# Side chains at the interface of a minibinder and a response regulator

The target was a two-component system response regulator from a Deltaproteobacteria bacterium.

Target sequence: MKRNILVVDDEKTFQFSAQIALRRAGYRTEAAGDGEEALGKILDSDARDDPFDLLVLDIRMPRMSGVELIDELIRRGKFIPTIVISSFLDRGLIRELESKGCSTILEKPFPPQELVGTIEDTLSKLATSTAQED

Starting binder sequence: SPVFKEAQAYYDKYLETGDDDYLLVSFYYAGFALKEVEKSPRMKEANKEAKALLKKIAGTEEEAMEKVEKALDKMEKENQ

Co-folded model of the target and the binder:
């Protein structure tokens, strides 16, 4: 039915702000404050046969960072489309994320339409790639 | 801060119109301002400004989130 988006960010007010934009656009959402909580929610959603369709993931978090979460998901063979968000981008970070299959990156701040549009584009590419085998 | 200026501008539109969509967008931008304080000492003033705006909305950050959640629920019901 509605696509389900997990927002992973350590700032609760921003988590809620992102969820506002997503709910206005018709998505279901959940939030997690660090990588361990996010991993737990991802595993639980898979166990319920209601997996997340996409992650909105802040890279710089305490405890378990966003890069560590991406690495753990790869290690477990879990592949969830991911939009990385960051207050600061550099070419090294971008190249590292691309090498892990995470090429969609938004620099904060962004208007709510940009977040929603990027999610829509990302999900549309997955539907198209299923039809276009390279 | 530019992010706080957006938050304040949408809050002013909310006060003028009573349209909850402006409240939602104002809160969206306030969330960015709060996050930015963790990245730079210069952003301490932006954090104070964002917290002051949240207090205008509902008195506390938690109460502001509850008010925004109710507005969002109302909008979702109206759009069904």
């Amino acid at each position: 039915m509605k696509r389900n988006i997990l927002v992973v960010d350590d700032e609760k007010t921003f988590q809620f702000s992102a969820q506002i934009a997503l709910r206005r656009a018709g998505y279901r959402t959940e939030a997690a404050g660090d990588g361990e909580e996010a991993l737990g929610k991802i595993l639980d959603s898979d166990a319920r046969d209601d997996p997340f369709d996409l992650l909105v993931l802040d890279i710089r978090m305490p405890r378990m960072s966003g890069v560590e979460l991406i690495d753990e998901l790869i290690r477990r063979g879990k592949f969830i489309p991911t939009i990385v968000i960051s207050s600061f981008l550099d070419r090294g970070l971008i190249r590292e994320l691309e090498s892990k299959g995470c090429s969609t990156i938004l620099e904060k701040p962004f208007p709510p339409q940009e977040l929603v549009g990027t999610i829509e584009d990302t999900l549309s590419k997955l539907a198209t790639s299923t039809a276009q085998e390279d | 801060s530019p992010v706080f200026k957006e938050a304040q501008a949408y809050y002013d539109k909310y006060l003028e119109t009573g349209d909850d969509d402006y409240l939602l967008v104002s809160f969206y931008y306030a969330g960015f301002a709060l996050k930015e304080v963790e990245k730079s000492p210069r952003m301490k003033e932006a954090n104070k400004e964002a917290k002051a705006l949240l207090k205008k909305i509902a008195g506390t950050e938690e109460e502001a989130m509850e008010k925004v959640e109710k507005a969002l629920d109302k909008m979702e019901k109206e759009n069904q």

All structures and binding outcomes here were predicted, with no laboratory measurements behind them.

## The binder's second helix and its neighbours

The first variant changed binder Phe27 to Ile and Tyr29 to Trp. Phe27 had rested against target Thr13, Phe16 and Ile20, and Tyr29 against target Pro111. The pair scored below the start. No reliable binding arrangement emerged, leaving the cause unclear.

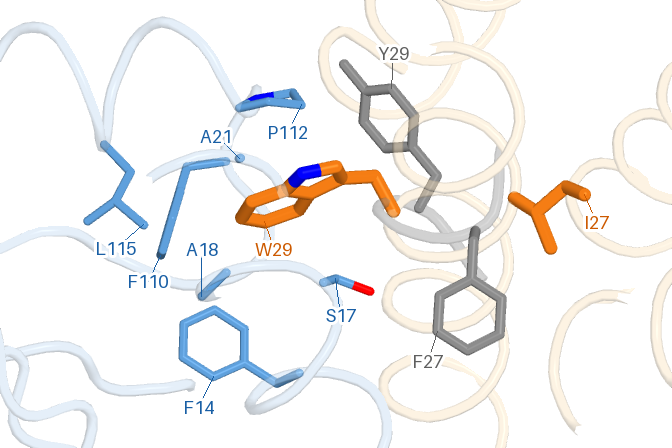
Phe27 to Ile and Tyr29 to Trp near target Phe14, Ser17 and Phe110, with old side chains gray, new ones orange and target residues blue. In every panel, a dashed line is a polar contact in that particular model; a bond that most other predictions lack is treated as absent in the text.

Next came Leu24 to Glu and Gly31 to Asn. The leucine had touched target Ile20 and Arg24, while the glycine grazed target Thr13, Phe14 and Ser17. This variant came out behind in the prediction and could not be placed with confidence. Burying polar groups may have been costly.

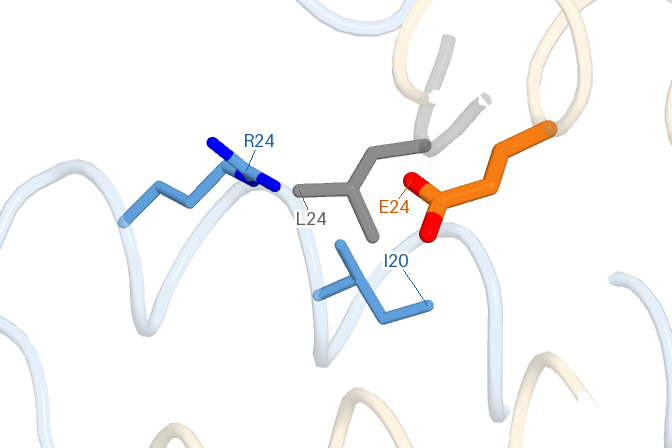
Leu24 to Glu beside target Ile20 and Arg24.

Gly31 to Arg was paired with Leu72 to Glu, replacing a leucine that lay against target Ile20, Arg23 and Arg24. The combination was predicted to be harmful. Its placement was uncertain, but arginine plausibly needed more room than glycine left.

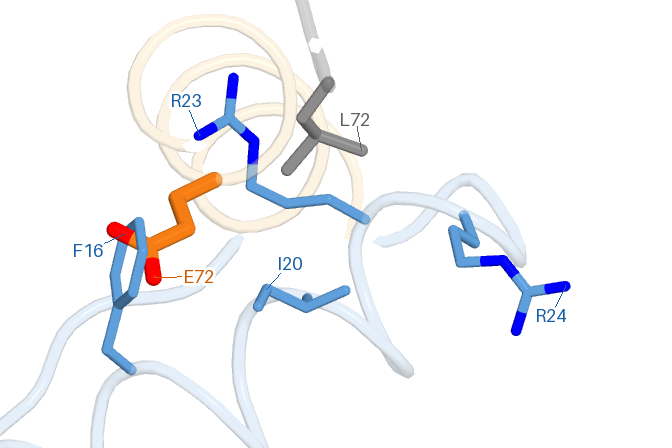
Leu72 to Glu, overlaid on the earlier pose, near target Ile20, Arg23 and Arg24.

Leu34 to Phe altered a contact with target Thr13, while Lys77 to Ala replaced a residue with no steady partner. The variant scored above the start and became the best design so far. Binder Phe34 reached target Glu11 as well as Thr13, although binder Leu24 lost target Ile20. The broader ring may have helped, but neither substitution was tested alone.

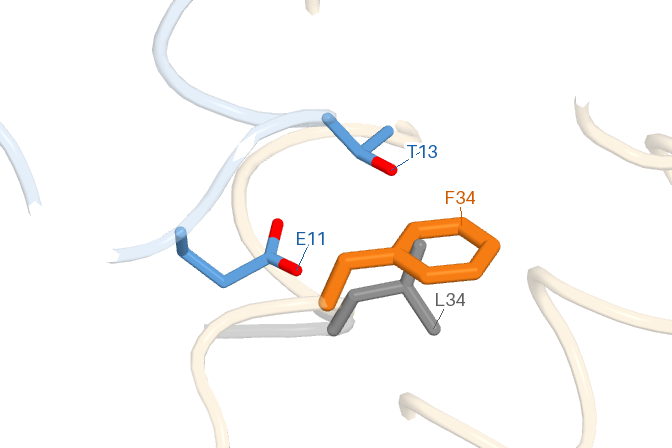
Leu34 to Phe beside target Glu11 and Thr13.

On that background, Phe34 to Ile accompanied Phe32 to Tyr, whose original ring had met target Phe14, Lys108, Pro109 and Phe110. The result scored far below the best design so far, with no dependable model of the complex. A buried hydroxyl at 32 or the missing ring at 34 could have been responsible.

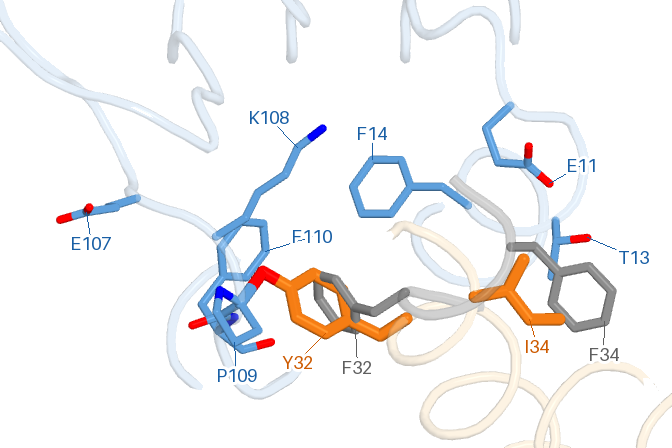
Phe32 to Tyr and Phe34 to Ile near target Thr13, Phe14 and Phe110.

## Along the target helix, from Thr13 to Arg24

Ala30 to Ser came with Glu69 to Phe. The alanine had no steady contact; the glutamate had touched target Phe16 and formed a salt bridge with target Arg23. This variant came out far ahead in the prediction, and both substitutions were carried forward.

The binder shifted: its Phe69 lay against target Arg24, and its Ser30 brushed target Thr13. Binder Val3 moved from target Pro109 to Phe110 and Pro111, while binder Asp21 and Leu24 let go of target Arg24. Aromatic rings can lie favorably along arginine, but the gain may have reflected the whole rearrangement.

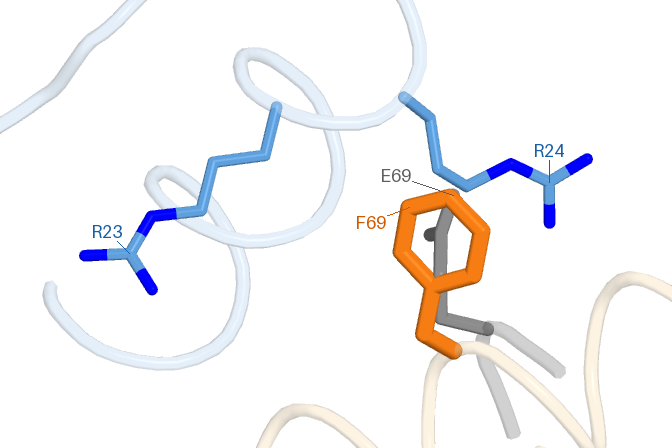
Glu69 to Phe near target Arg23 and Arg24, with the old binder overlaid on the new pose.

Val3 to Thr and Phe69 to Trp then altered those new contacts with target Phe110, Pro111 and Arg24. The variant scored about level and was not kept. Binder Trp69 reached both target Arg23 and Arg24, whereas binder Thr3 only grazed its partners, so a gain and a loss may have cancelled.

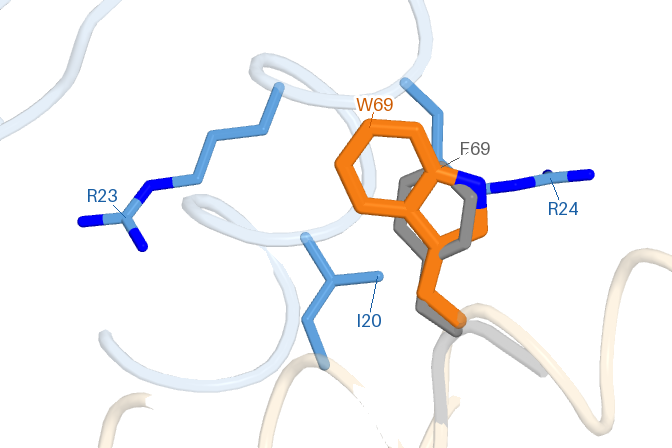
Phe69 to Trp beside target Ile20, Arg23 and Arg24.

Ser30 to Leu and Phe34 to Arg replaced two neighbours of target Thr13. Together they were predicted to be very harmful, and no trustworthy arrangement was found. Leucine may have crowded the site, and any attraction between arginine and target Glu11 apparently did not compensate.

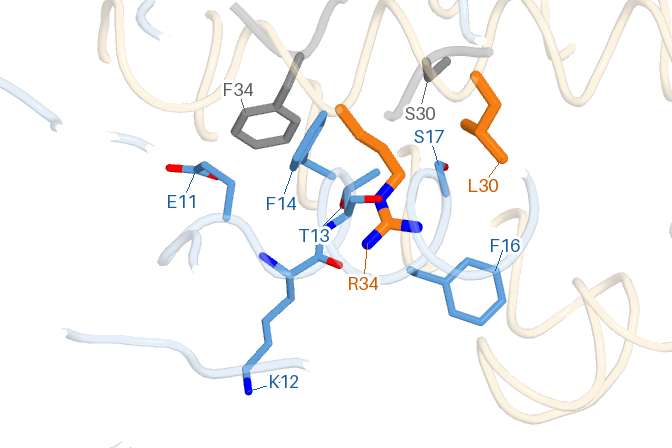
Ser30 to Leu and Phe34 to Arg, overlaid on the earlier pose, near target Glu11 and Thr13.

Val3 to Asn was combined with Phe27 to Val. The old valine had touched target Phe110 and Pro111, and the ring target Thr13 and Phe16. The pair was predicted to be harmless but was not adopted. Binder Asn3 hydrogen-bonded to the backbone of target Phe110, perhaps offsetting lost packing at binder Val27, which only skimmed target Ser17.

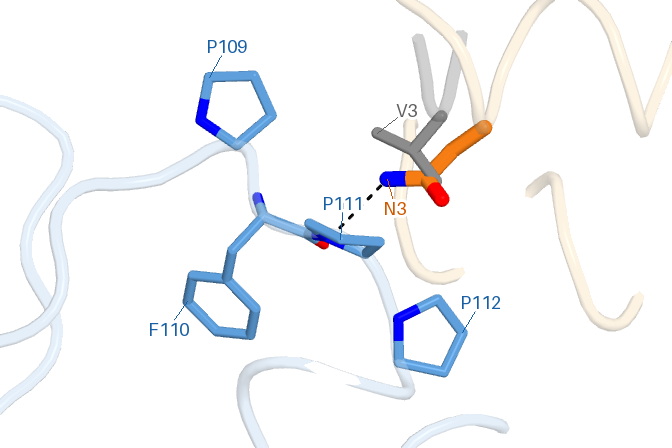
Val3 to Asn beside target Pro109, Phe110, Pro111 and Pro112.

## Around target Ser17

Tyr28 to Glu came with Phe69 to Ile. The tyrosine had nestled among target Ser17, Ile20, Ala21 and Pro112, and the phenylalanine against target Arg24. This variant fell far behind in the prediction. The binder shifted, its Glu28 forming a salt bridge with target Arg24 and its Ile69 meeting target Phe16. The bridge may not have repaid placing a charge among nonpolar neighbours.

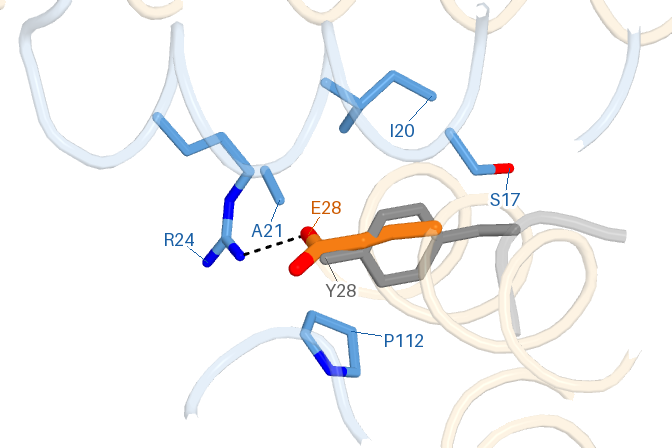
Tyr28 to Glu among target Ile20, Ala21, Arg24 and Pro112.

Phe27 to Val and Tyr28 to Ala replaced adjacent rings whose contacts included target Phe16 and Ile20, respectively. The variant scored below the best design so far. Binder Val27 grazed target Ser17, and binder Ala28 kept only a backbone hydrogen bond to it. Since valine had been tolerated earlier, losing the tyrosine seemed the likelier cause, though binder Asn3 might have compensated then.

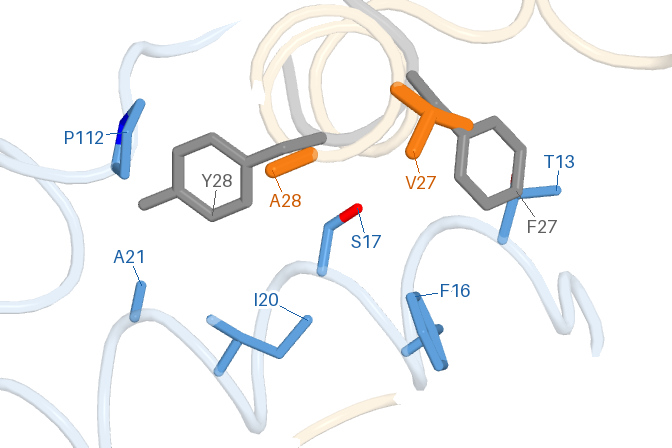
Phe27 to Val and Tyr28 to Ala near target Phe16, Ser17 and Ile20.

Gly31 to Ala added a methyl group near target Thr13, Phe14 and Ser17, while Leu72 to Met changed a contact with target Arg24. The prediction hardly moved, and neither was retained. Binder Ala31 took over contact with target Thr13 from binder Phe34, and the methionine still met target Arg24. These modest changes seemed mainly to redistribute packing.

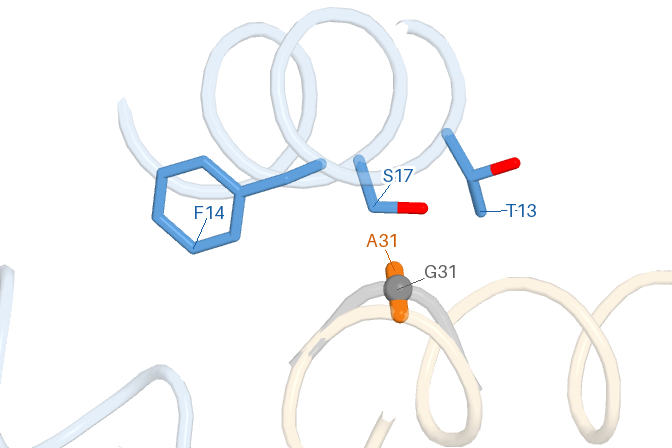
Gly31 to Ala beside target Thr13, Phe14 and Ser17.

Tyr28 to Asn and Phe34 to His replaced the ring over target Ser17 and the ring against target Glu11 and Thr13. The variant scored on a par with the best design so far, which stayed in place. The asparagine hydrogen-bonded to target Ser17 and the histidine to target Glu11, suggesting that well-placed polar contacts could stand in for some packing.

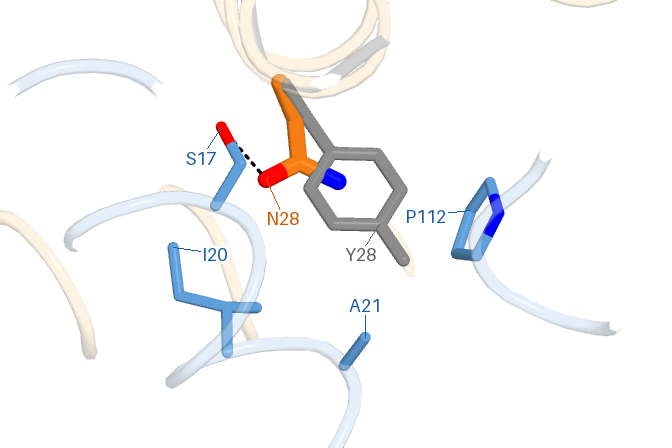
Tyr28 to Asn among target Ser17, Ile20, Ala21 and Pro112.

## The target's arginines, Phe16 and Ile20

Leu54 to Val shortened a side chain that brushed target Phe16, and Glu62 to Asp shortened the salt-bridge partner of target Arg23. They were predicted to be harmless and were not carried forward. The valine made no steady contact, but the aspartate kept the bridge, so charge perhaps mattered more than length.

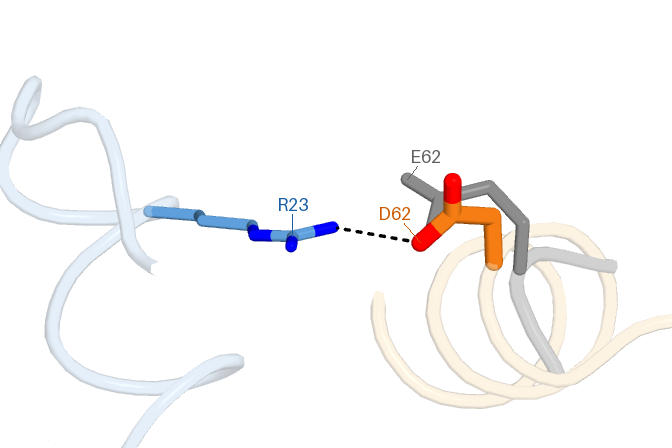
Glu62 to Asp beside target Arg23.

Glu62 to Gln and Glu76 to Arg replaced acids paired with target Arg23 and Arg24, respectively. The variant came out far behind in the prediction, without a convincing docked structure. Removing both negative charges and adding a positive one probably spoiled the match to these arginines.

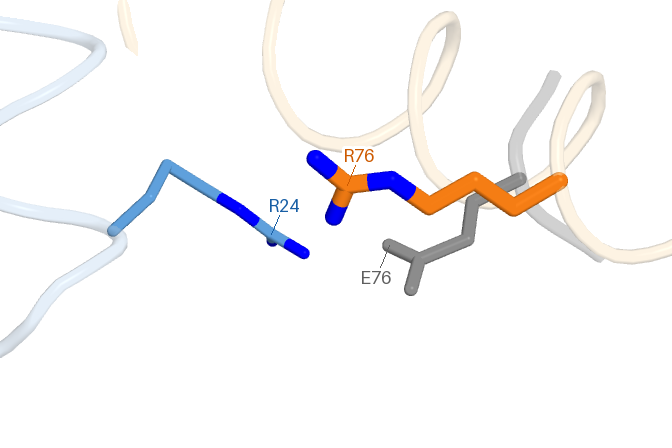
Glu76 to Arg beside target Arg24.

Phe27 to Ile and Leu54 to Tyr changed two neighbours of target Phe16, the first in firm contact and the second only glancing. The pair scored below the best design so far. Binder Tyr54 settled against target Phe16, but binder Ile27 merely brushed target Ser17. Contacts with target Phe110 and Leu115 were lost elsewhere, and together the losses may have outweighed the gain.

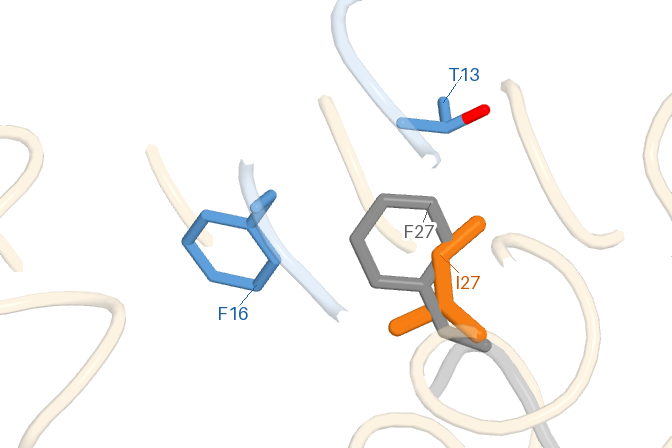
Phe27 to Ile beside target Thr13 and Phe16.

Phe27 to Pro and Ala64 to Val also replaced residues touching target Phe16. They were predicted to be strongly harmful. The valine kept that contact, and the proline made only a backbone hydrogen bond to target Ser17. Contacts alone did not explain so large a drop; proline may have strained the binder's second helix.

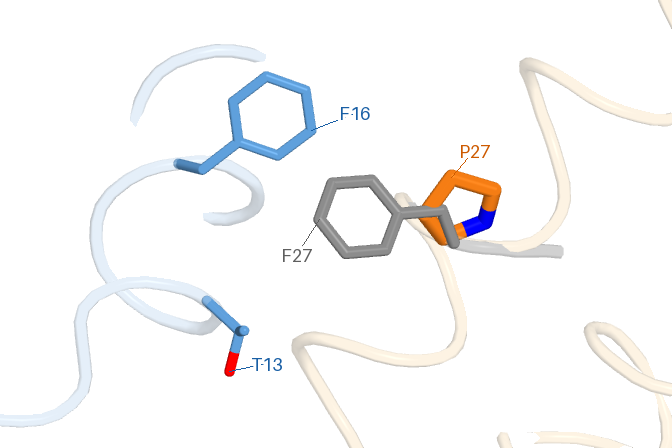
Phe27 to Pro beside target Thr13 and Phe16.

Tyr28 to Gln and Phe69 to Tyr changed the rings resting on target Ser17 and Arg24, respectively. This variant scored far below the best design so far, and its placement was unresolved. Glutamine may have been too long to bond as asparagine had, though the added hydroxyl at 69 could also have mattered.

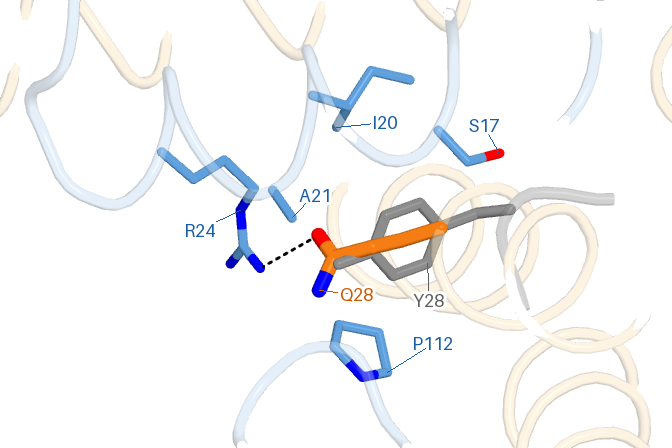
Tyr28 to Gln near target Ser17, Ile20, Ala21 and Arg24.

## The whole interface

The best design overall carried Ala30 to Ser, Leu34 to Phe, Glu69 to Phe and Lys77 to Ala. It scored far above the start, with a confidently predicted interface.

Final binder sequence: SPVFKEAQAYYDKYLETGDDDYLLVSFYYSGFAFKEVEKSPRMKEANKEAKALLKKIAGTEEEAMEKVFKALDKMEAENQ

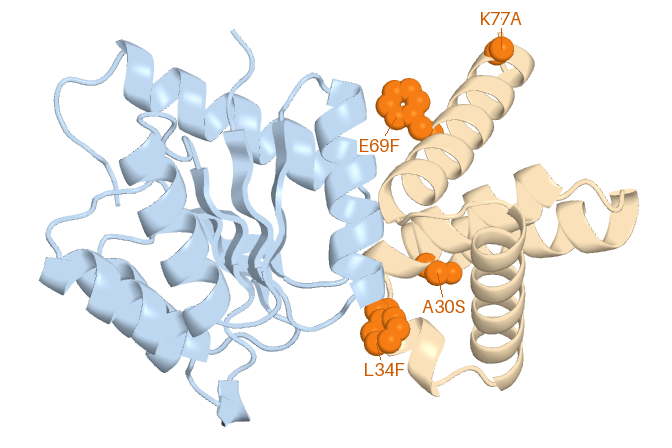
The final complex, with the target pale blue, the binder pale orange and side chains that differ from the start as orange spheres.

The predictions favored a nonpolar centre: binder Phe32 among target Phe14, Phe110 and Leu115, binder Tyr28 over target Ser17 and Ile20, and binder Phe27, Met65 and Val68 around target Phe16. Asn at 28 and Val at 27 were tolerated only alongside new hydrogen bonds. At the edges, the predictions favored flat rings, Phe or His at binder position 34 and Phe or Trp at 69, with acids at 62, 73 and 76 facing target Arg23 and Arg24.

Because substitutions came in pairs, individual warnings remained tentative. On the binder, the predictions argued against Pro or Ile at 27, Ala, Glu or Gln at 28, bulky residues at 30 and 31, Tyr at 32, Ile or Arg at 34, and stripping negative charge from the surface facing the target's arginines.